Researcher: The target is the bacterial chemotaxis protein CheW.

Target sequence: MVDSRVSEDKAMRVVEDGQLIATFFFGPHMFGLPVEEVIEINKDLEVTPVPLAPPYVAGIINLRGQILTAINLAKRVGLKYELKEEANYHNVICGTRDEPVSLQVERIGDVINVPAHLIEPPPADIDGLDVKYVKNVSKLPDRLLVILNGDLVRASH

Starting binder: MDFEEELERLREEKPEEVTRLYFVIMDVFEGTGNPEDPDGDLEDYLDEVYEYGENFAKNNGYDEEVFEEVFDVQVEFILEAWREQQERRRRR

The predicted pose of the binder on its target:
Amino acid sequence: MVDSRVSEDKAMRVVEDGQLIATFFFGPHMFGLPVEEVIEINKDLEVTPVPLAPPYVAGIINLRGQILTAINLAKRVGLKYELKEEANYHNVICGTRDEPVSLQVERIGDVINVPAHLIEPPPADIDGLDVKYVKNVSKLPDRLLVILNGDLVRASH
Amino acid sequence: MDFEEELERLREEKPEEVTRLYFVIMDVFEGTGNPEDPDGDLEDYLDEVYEYGENFAKNNGYDEEVFEEVFDVQVEFILEAWREQQERRRRR
Repeated sequence: MVDSRVSEDKAMRVVEDGQLIATFFFGPHMFGLPVEEVIEINKDLEVTPVPLAPPYVAGIINLRGQILTAINLAKRVGLKYELKEEANYHNVICGTRDEPVSLQVERIGDVINVPAHLIEPPPADIDGLDVKYVKNVSKLPDRLLVILNGDLVRASH
Repeated sequence: MDFEEELERLREEKPEEVTRLYFVIMDVFEGTGNPEDPDGDLEDYLDEVYEYGENFAKNNGYDEEVFEEVFDVQVEFILEAWREQQERRRRR
């Protein structure tokens, strides 16, 4: 199945051919986005709750004059994890310049290089998570990395 | 009727329509920049947003007075977010 001609001498090439993933957490649950989908990360942006917002929207933020929707990422992806209301959260600003969105996360992780051979399609089911938002997974030594589908996470519908 | 009770009723009865209305309103505001900019088009944006709201209420059979209150509160929260950011910039 796997071509055995790909030897350990290619470790540097595998690292160069991997995907850089910006990682973030809710408790032990590790998520990520391709780093090119992340515009910036901010702490201490005030989120204003708004009356018509759907349940997975925490509210709006003003980022340098641009009004953005701030998504409660755990609620969006169906994760049963409660981020405290006034908690220490980070804003992962992601998407395109024309349609950026903020994702609220509990903790920022490292940017990691995930080798292509460790990037797998989403399984049929991941406990406590809506897999339609999952682009890929990667089995790291101590936990599962869930690489999100940024387009679906950000989608207005 | 109490604003919060009516909003909760709308979310429970027509969650998809309320979500759609939220994003329609946000689409109008996304292109504005600073609504209090002296060169800005605040009045034009507000007219556009209220026009969407009126059509939504008519098309879905909502009480226009209750809907107008929900809508005004939404707009005020957006404007407050703008004001808070401007005050922080001036203090720096």

Modeller: All structures and binding outcomes here are computed predictions, not measurements.

Researcher: Mutating the binder's phenylalanine 71 to tyrosine, glutamine 74 to leucine and tryptophan 82 to aspartate would impair recognition of CheW. True?

Modeller: True, predicted recognition is impaired. In the starting binder, our baseline, Gln74 on helix 4 hydrogen-bonds to the backbone of CheW's Leu52, Trp82 rests against CheW's Asn62, Gly65 and Ile67, and Phe71 has no steady partner. The candidate cannot be placed reliably, perhaps because leucine cannot form that bond and aspartate lacks tryptophan's broad surface.

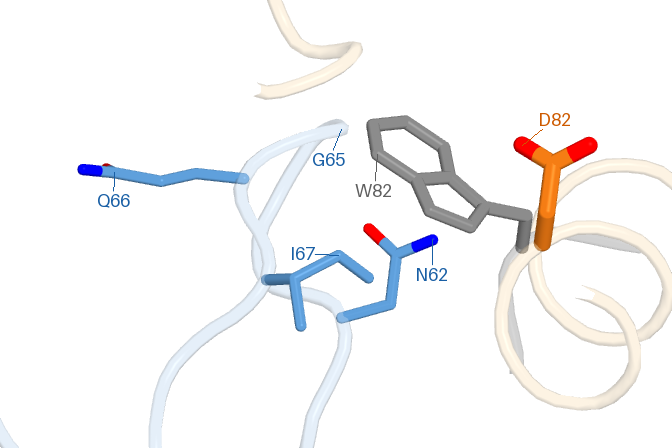
Tryptophan 82 (old side chain, gray) to aspartate (new, orange), beside CheW's Asn62, Gly65 and Ile67 (blue). Each close-up shows one of several predicted models, with close polar atoms joined by dashes; the description keeps to bonds found in a majority of the models.

Researcher: With threonine 19 to isoleucine and leucine 21 to asparagine, is binding tightened or loosened?

Modeller: Loosened, by the look of the prediction. On baseline helix 2, Thr19 touches CheW's Pro54 and Leu21 touches its Leu52. The candidate's position is uncertain, but polar asparagine may suit that nonpolar patch poorly.

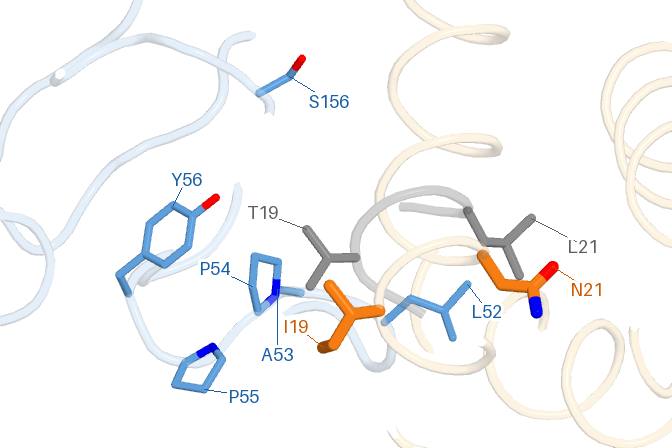
Threonine 19 to isoleucine and leucine 21 to asparagine, overlaid on the baseline pose near CheW's Leu52 and Pro54.

Researcher: Do glutamine 74 to phenylalanine and tryptophan 82 to valine make it bind better?

Modeller: No, it is predicted to bind far worse, with no dependable placement. Phenylalanine cannot supply the hydrogen bond to CheW's Leu52, and valine probably covers less around CheW's Ile67. Either loss could be responsible.

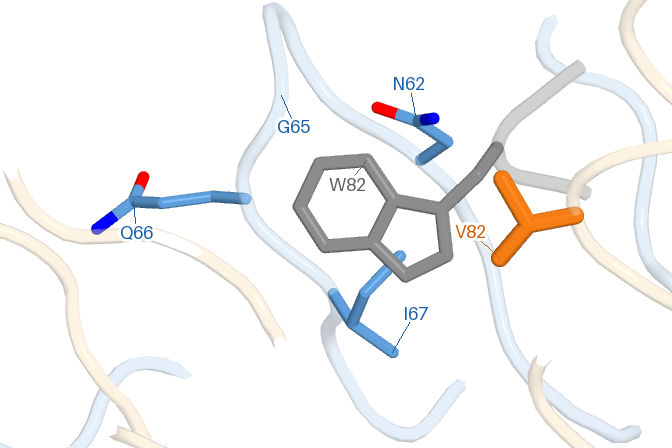
Tryptophan 82 to valine, beside CheW's Asn62, Gly65 and Ile67.

Researcher: Are phenylalanine 77 to leucine and arginine 88 to lysine a gain-of-affinity pair?

Modeller: Yes, predicted affinity improves greatly, and this becomes the baseline. On helix 4, Phe77 lies against CheW's Val50 and Pro51, whereas Leu77 meets its Thr48 and Val50. Lys88 only grazes CheW's Glu46, giving up arginine's salt bridge. Leucine may fit this loop better than a rigid ring, though neither mutation is tested alone.

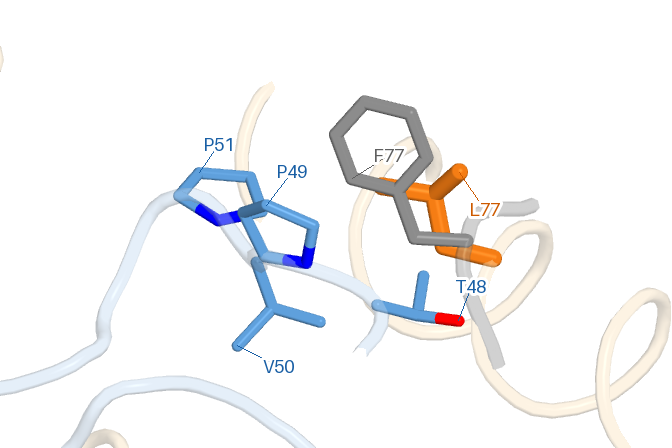
Phenylalanine 77 to leucine, beside CheW's Thr48, Val50 and Pro51.

Researcher: Phenylalanine 71 to isoleucine with glutamine 85 to serine would impair recognition. True?

Modeller: Not true; modelled recognition stays about level, so the baseline stands. Phe71 now touches CheW's Leu52, a contact isoleucine loses. Ser85 keeps glutamine's contact with CheW's Asn62 and adds a hydrogen bond to it. The effects may cancel.

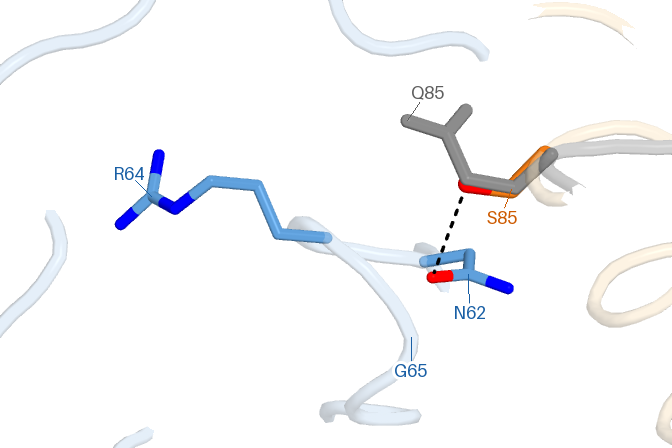
Glutamine 85 to serine, beside CheW's Asn62, Arg64 and Gly65.

Researcher: With isoleucine 78 to valine, is binding tightened or loosened?

Modeller: Loosened in the prediction, so Ile78 stays. Both side chains reach from helix 4 to Ile60 and Ile67 on CheW's strands. Valine is one carbon smaller and probably fills that hydrophobic space less well. A salt bridge gained between binder Lys88 and CheW's Glu46 does not compensate.

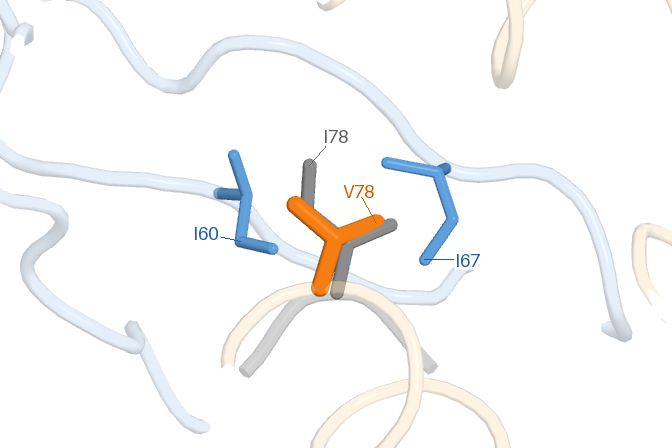
Isoleucine 78 to valine, beside CheW's Ile60 and Ile67.

Researcher: Does glutamate 30 to arginine make it bind better?

Modeller: Yes, computed binding goes up, and Arg30 joins the baseline. Glu30, on helix 2, only brushes CheW's Asp98, a like charge. Arginine lies against CheW's Glu99 and forms a salt bridge, so matching this acidic loop with a positive charge probably explains the gain.

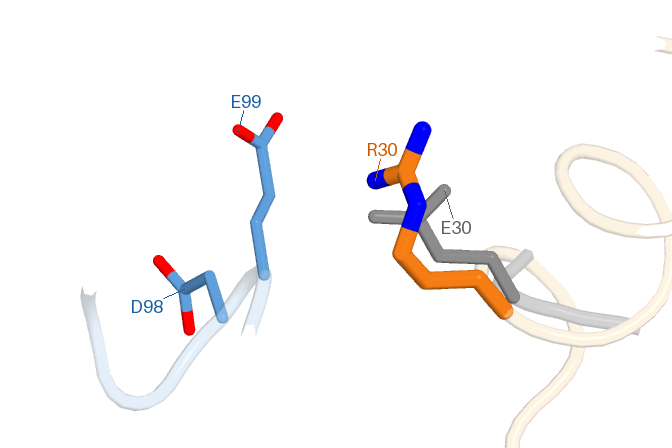
Glutamate 30 to arginine, beside CheW's Asp98 and Glu99.

Researcher: Do phenylalanine 3 to asparagine and isoleucine 78 to methionine bring a gain in affinity?

Modeller: No, they sharply reduce predicted affinity. On helix 1, Asn3 loses phenylalanine's faint contact with CheW's Pro51. Met78 still meets CheW's Ile60, but both it and binder Trp82 lose CheW's Ile67. Isoleucine's branched shape may matter here, although the mutation at position 3 could contribute.

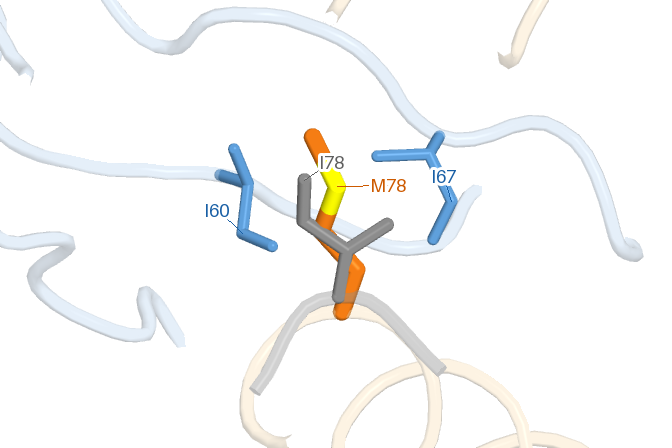
Isoleucine 78 to methionine, beside CheW's Ile60 and Ile67.

Researcher: Threonine 19 to glutamate with valine 24 to leucine would impair recognition. True?

Modeller: Not true; recognition is expected to improve, and both enter the baseline. Glu19 keeps threonine's contact with CheW's Pro54 and also reaches its Tyr56, forming a hydrogen bond. Position 24, also on helix 2, has no steady partner before or after. Glutamate's reach is a plausible explanation, but an indirect effect of leucine remains possible.

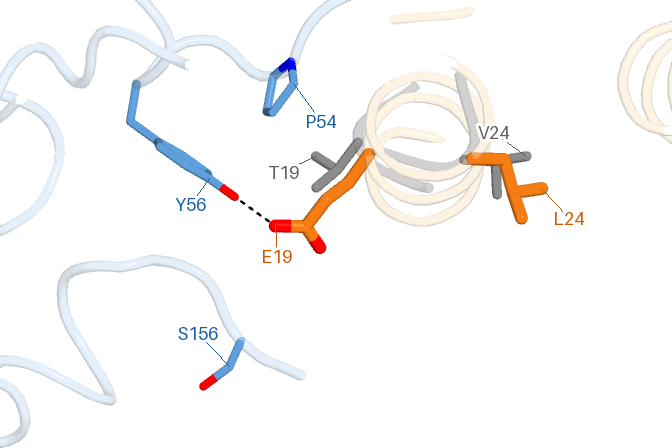
Threonine 19 to glutamate and valine 24 to leucine, with CheW's Pro54, Tyr56 and Ser156.

Researcher: With glutamine 74 to threonine, leucine 77 to alanine and alanine 81 to valine, is binding tightened or loosened?

Modeller: Loosened, as modelled. Thr74 loses the hydrogen bond to CheW's Leu52 and only skims its Val50. Ala77 touches CheW's Ile60 instead of Thr48 and Val50. Val81 meets CheW's Thr48, Ile60, Asn62 and Ile67, but the bond from alanine's backbone to Asn62 is gone. The added packing apparently cannot offset these losses.

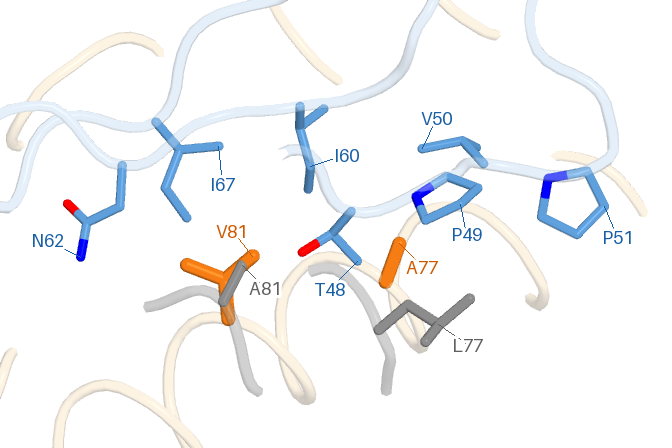
Alanine 81 to valine and leucine 77 to alanine, with CheW's Thr48, Val50, Ile60 and Asn62.

Researcher: Do leucine 10 to phenylalanine and tyrosine 22 to valine make it bind better?

Modeller: No, predicted binding is far worse, and no trustworthy arrangement emerges. Baseline Leu10 scarcely reaches CheW's Leu52. Tyr22, however, spreads from helix 2 across CheW's Val50, Leu52, Ala53, Pro54 and Val57, and hydrogen-bonds to its Thr69. Losing that ring and hydroxyl seems the likelier cause, though the pair leaves this unproven.

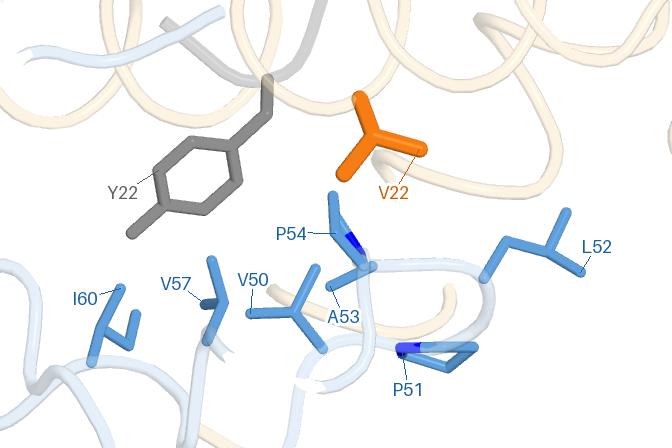
Tyrosine 22 to valine, beside CheW's Val50, Leu52, Pro54 and Val57.

Researcher: Are phenylalanine 23 to arginine and valine 70 to isoleucine gain-of-affinity mutations?

Modeller: No, computed affinity is essentially unchanged, and neither is kept. Phe23 lightly touches CheW's Tyr56 and Thr69, while arginine meets its Ser156 and hydrogen-bonds to the backbone of its Arg154. Ile70 makes less contact with CheW's Leu52 than valine does, possibly offsetting that bond.

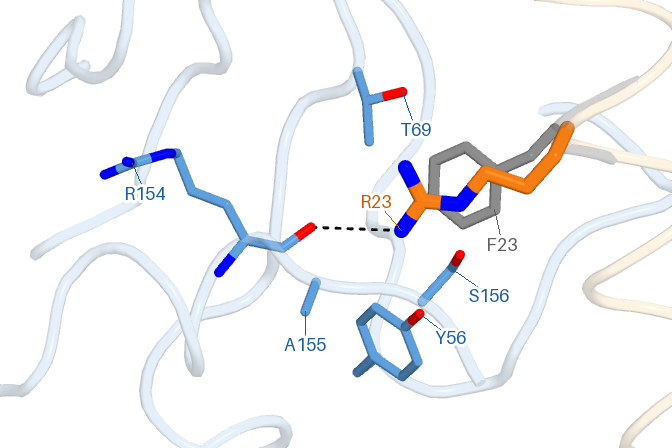
Phenylalanine 23 to arginine, with CheW's Tyr56, Arg154 and Ser156.

Researcher: Glutamate 19 to aspartate would impair recognition. True?

Modeller: True, predicted recognition is severely impaired, so Glu19 stays. Aspartate still touches CheW's Pro54 but loses both the packing and the hydrogen bond with its Tyr56. The charge is the same and the side chain one carbon shorter, which suggests that reach matters.

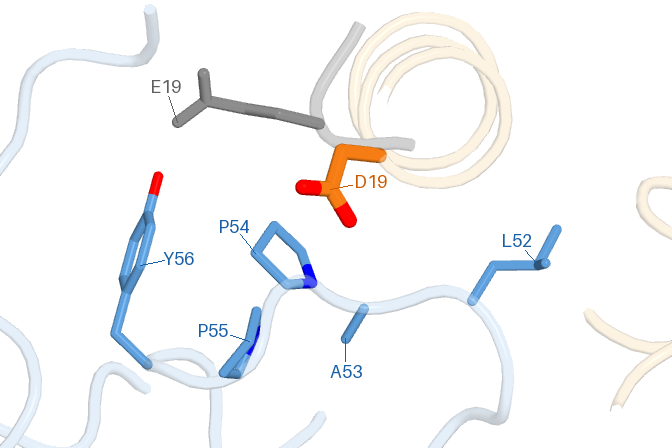
Glutamate 19 to aspartate, beside CheW's Pro54 and Tyr56.

Researcher: With arginine 11 to lysine, valine 18 to asparagine and phenylalanine 23 to tyrosine, is binding tightened or loosened?

Modeller: Tightened, the prediction suggests, and this candidate becomes the baseline. Lys11 on helix 1 keeps arginine's hydrogen bond to the backbone of CheW's Pro51, adds one to that of Ala53 and touches Leu52. Asn18 trades valine's packing against CheW's Leu52 and Ala53 for a bond to the Leu52 backbone. Tyr23 turns a faint contact with CheW's Tyr56 into a hydrogen bond and meets its Ser156. Together they may better satisfy the loop's polar groups.

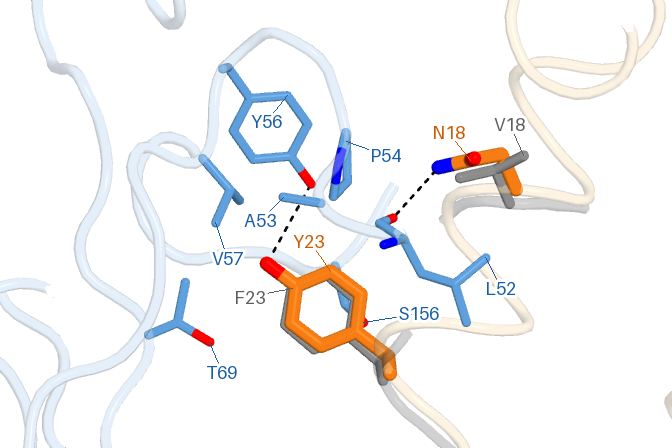
Phenylalanine 23 to tyrosine and valine 18 to asparagine, with CheW's Leu52, Tyr56 and Ser156.

Researcher: Do leucine 10 to glutamine, glutamate 19 to threonine and arginine 89 to glutamate make it bind better?

Modeller: No, it is expected to bind far worse. Baseline Glu19 now hydrogen-bonds to CheW's Tyr56 and the backbone of its His157, while threonine keeps only the Pro54 contact. Binder Lys11 also loses its bonds to CheW's backbone. Positions 10 and 89 remain marginal, near CheW's Leu52 and Arg64 respectively. The lost bonds may explain the drop, consistent with the aspartate result.

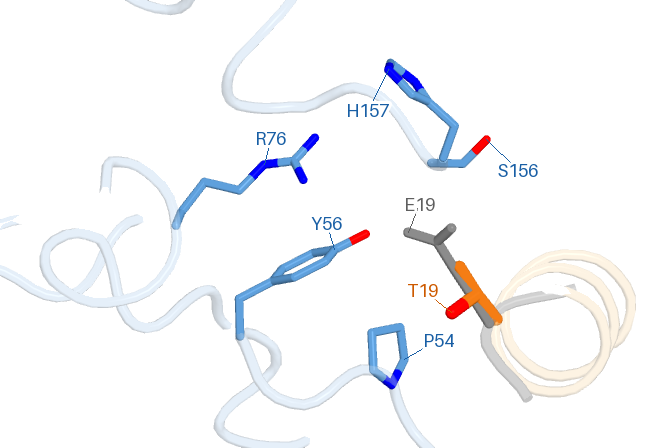
Glutamate 19 to threonine, with CheW's Pro54, Tyr56 and His157.

Researcher: Which design comes out best overall?

Modeller: The current baseline, predicted to bind far better than the start. It carries Lys11, Asn18, Glu19, Tyr23, Leu24, Arg30, Leu77 and Lys88.

Its sequence: MDFEEELERLKEEKPEENERLYYLIMDVFRGTGNPEDPDGDLEDYLDEVYEYGENFAKNNGYDEEVFEEVFDVQVELILEAWREQQEKRRRR

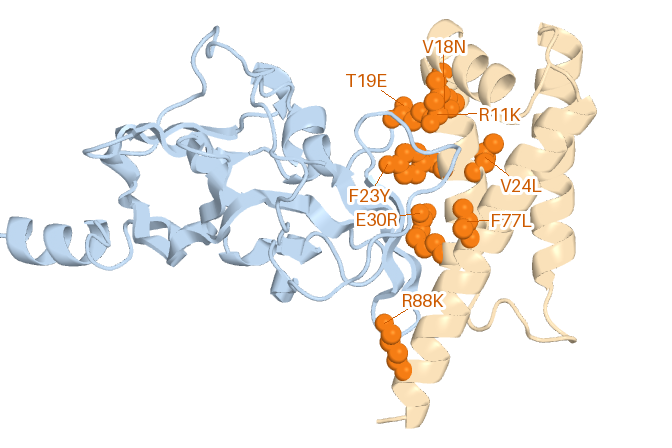
The whole complex, with CheW pale blue, the binder pale orange and side chains differing from the start as orange spheres.

Researcher: What does CheW want from a binder?

Modeller: The predictions favor covering CheW's loop around Leu52 with nonpolar surface while hydrogen-bonding to its backbone. Binder Tyr22 and Leu77 supply packing, and Lys11, Asn18 and Gln74 supply the bonds. They also favor a long glutamate at 19 and tyrosine at 23 facing CheW's Tyr56, positive arginine at 30 facing its Glu99, isoleucine at 78 against its Ile60 and Ile67, and bulky Trp82 alongside.

Single mutations support Arg30 and argue against shortening Glu19 or Ile78. Less directly, combined mutations warn against shrinking Tyr22 or Trp82, or replacing Gln74 with a side chain that cannot bond to CheW's backbone.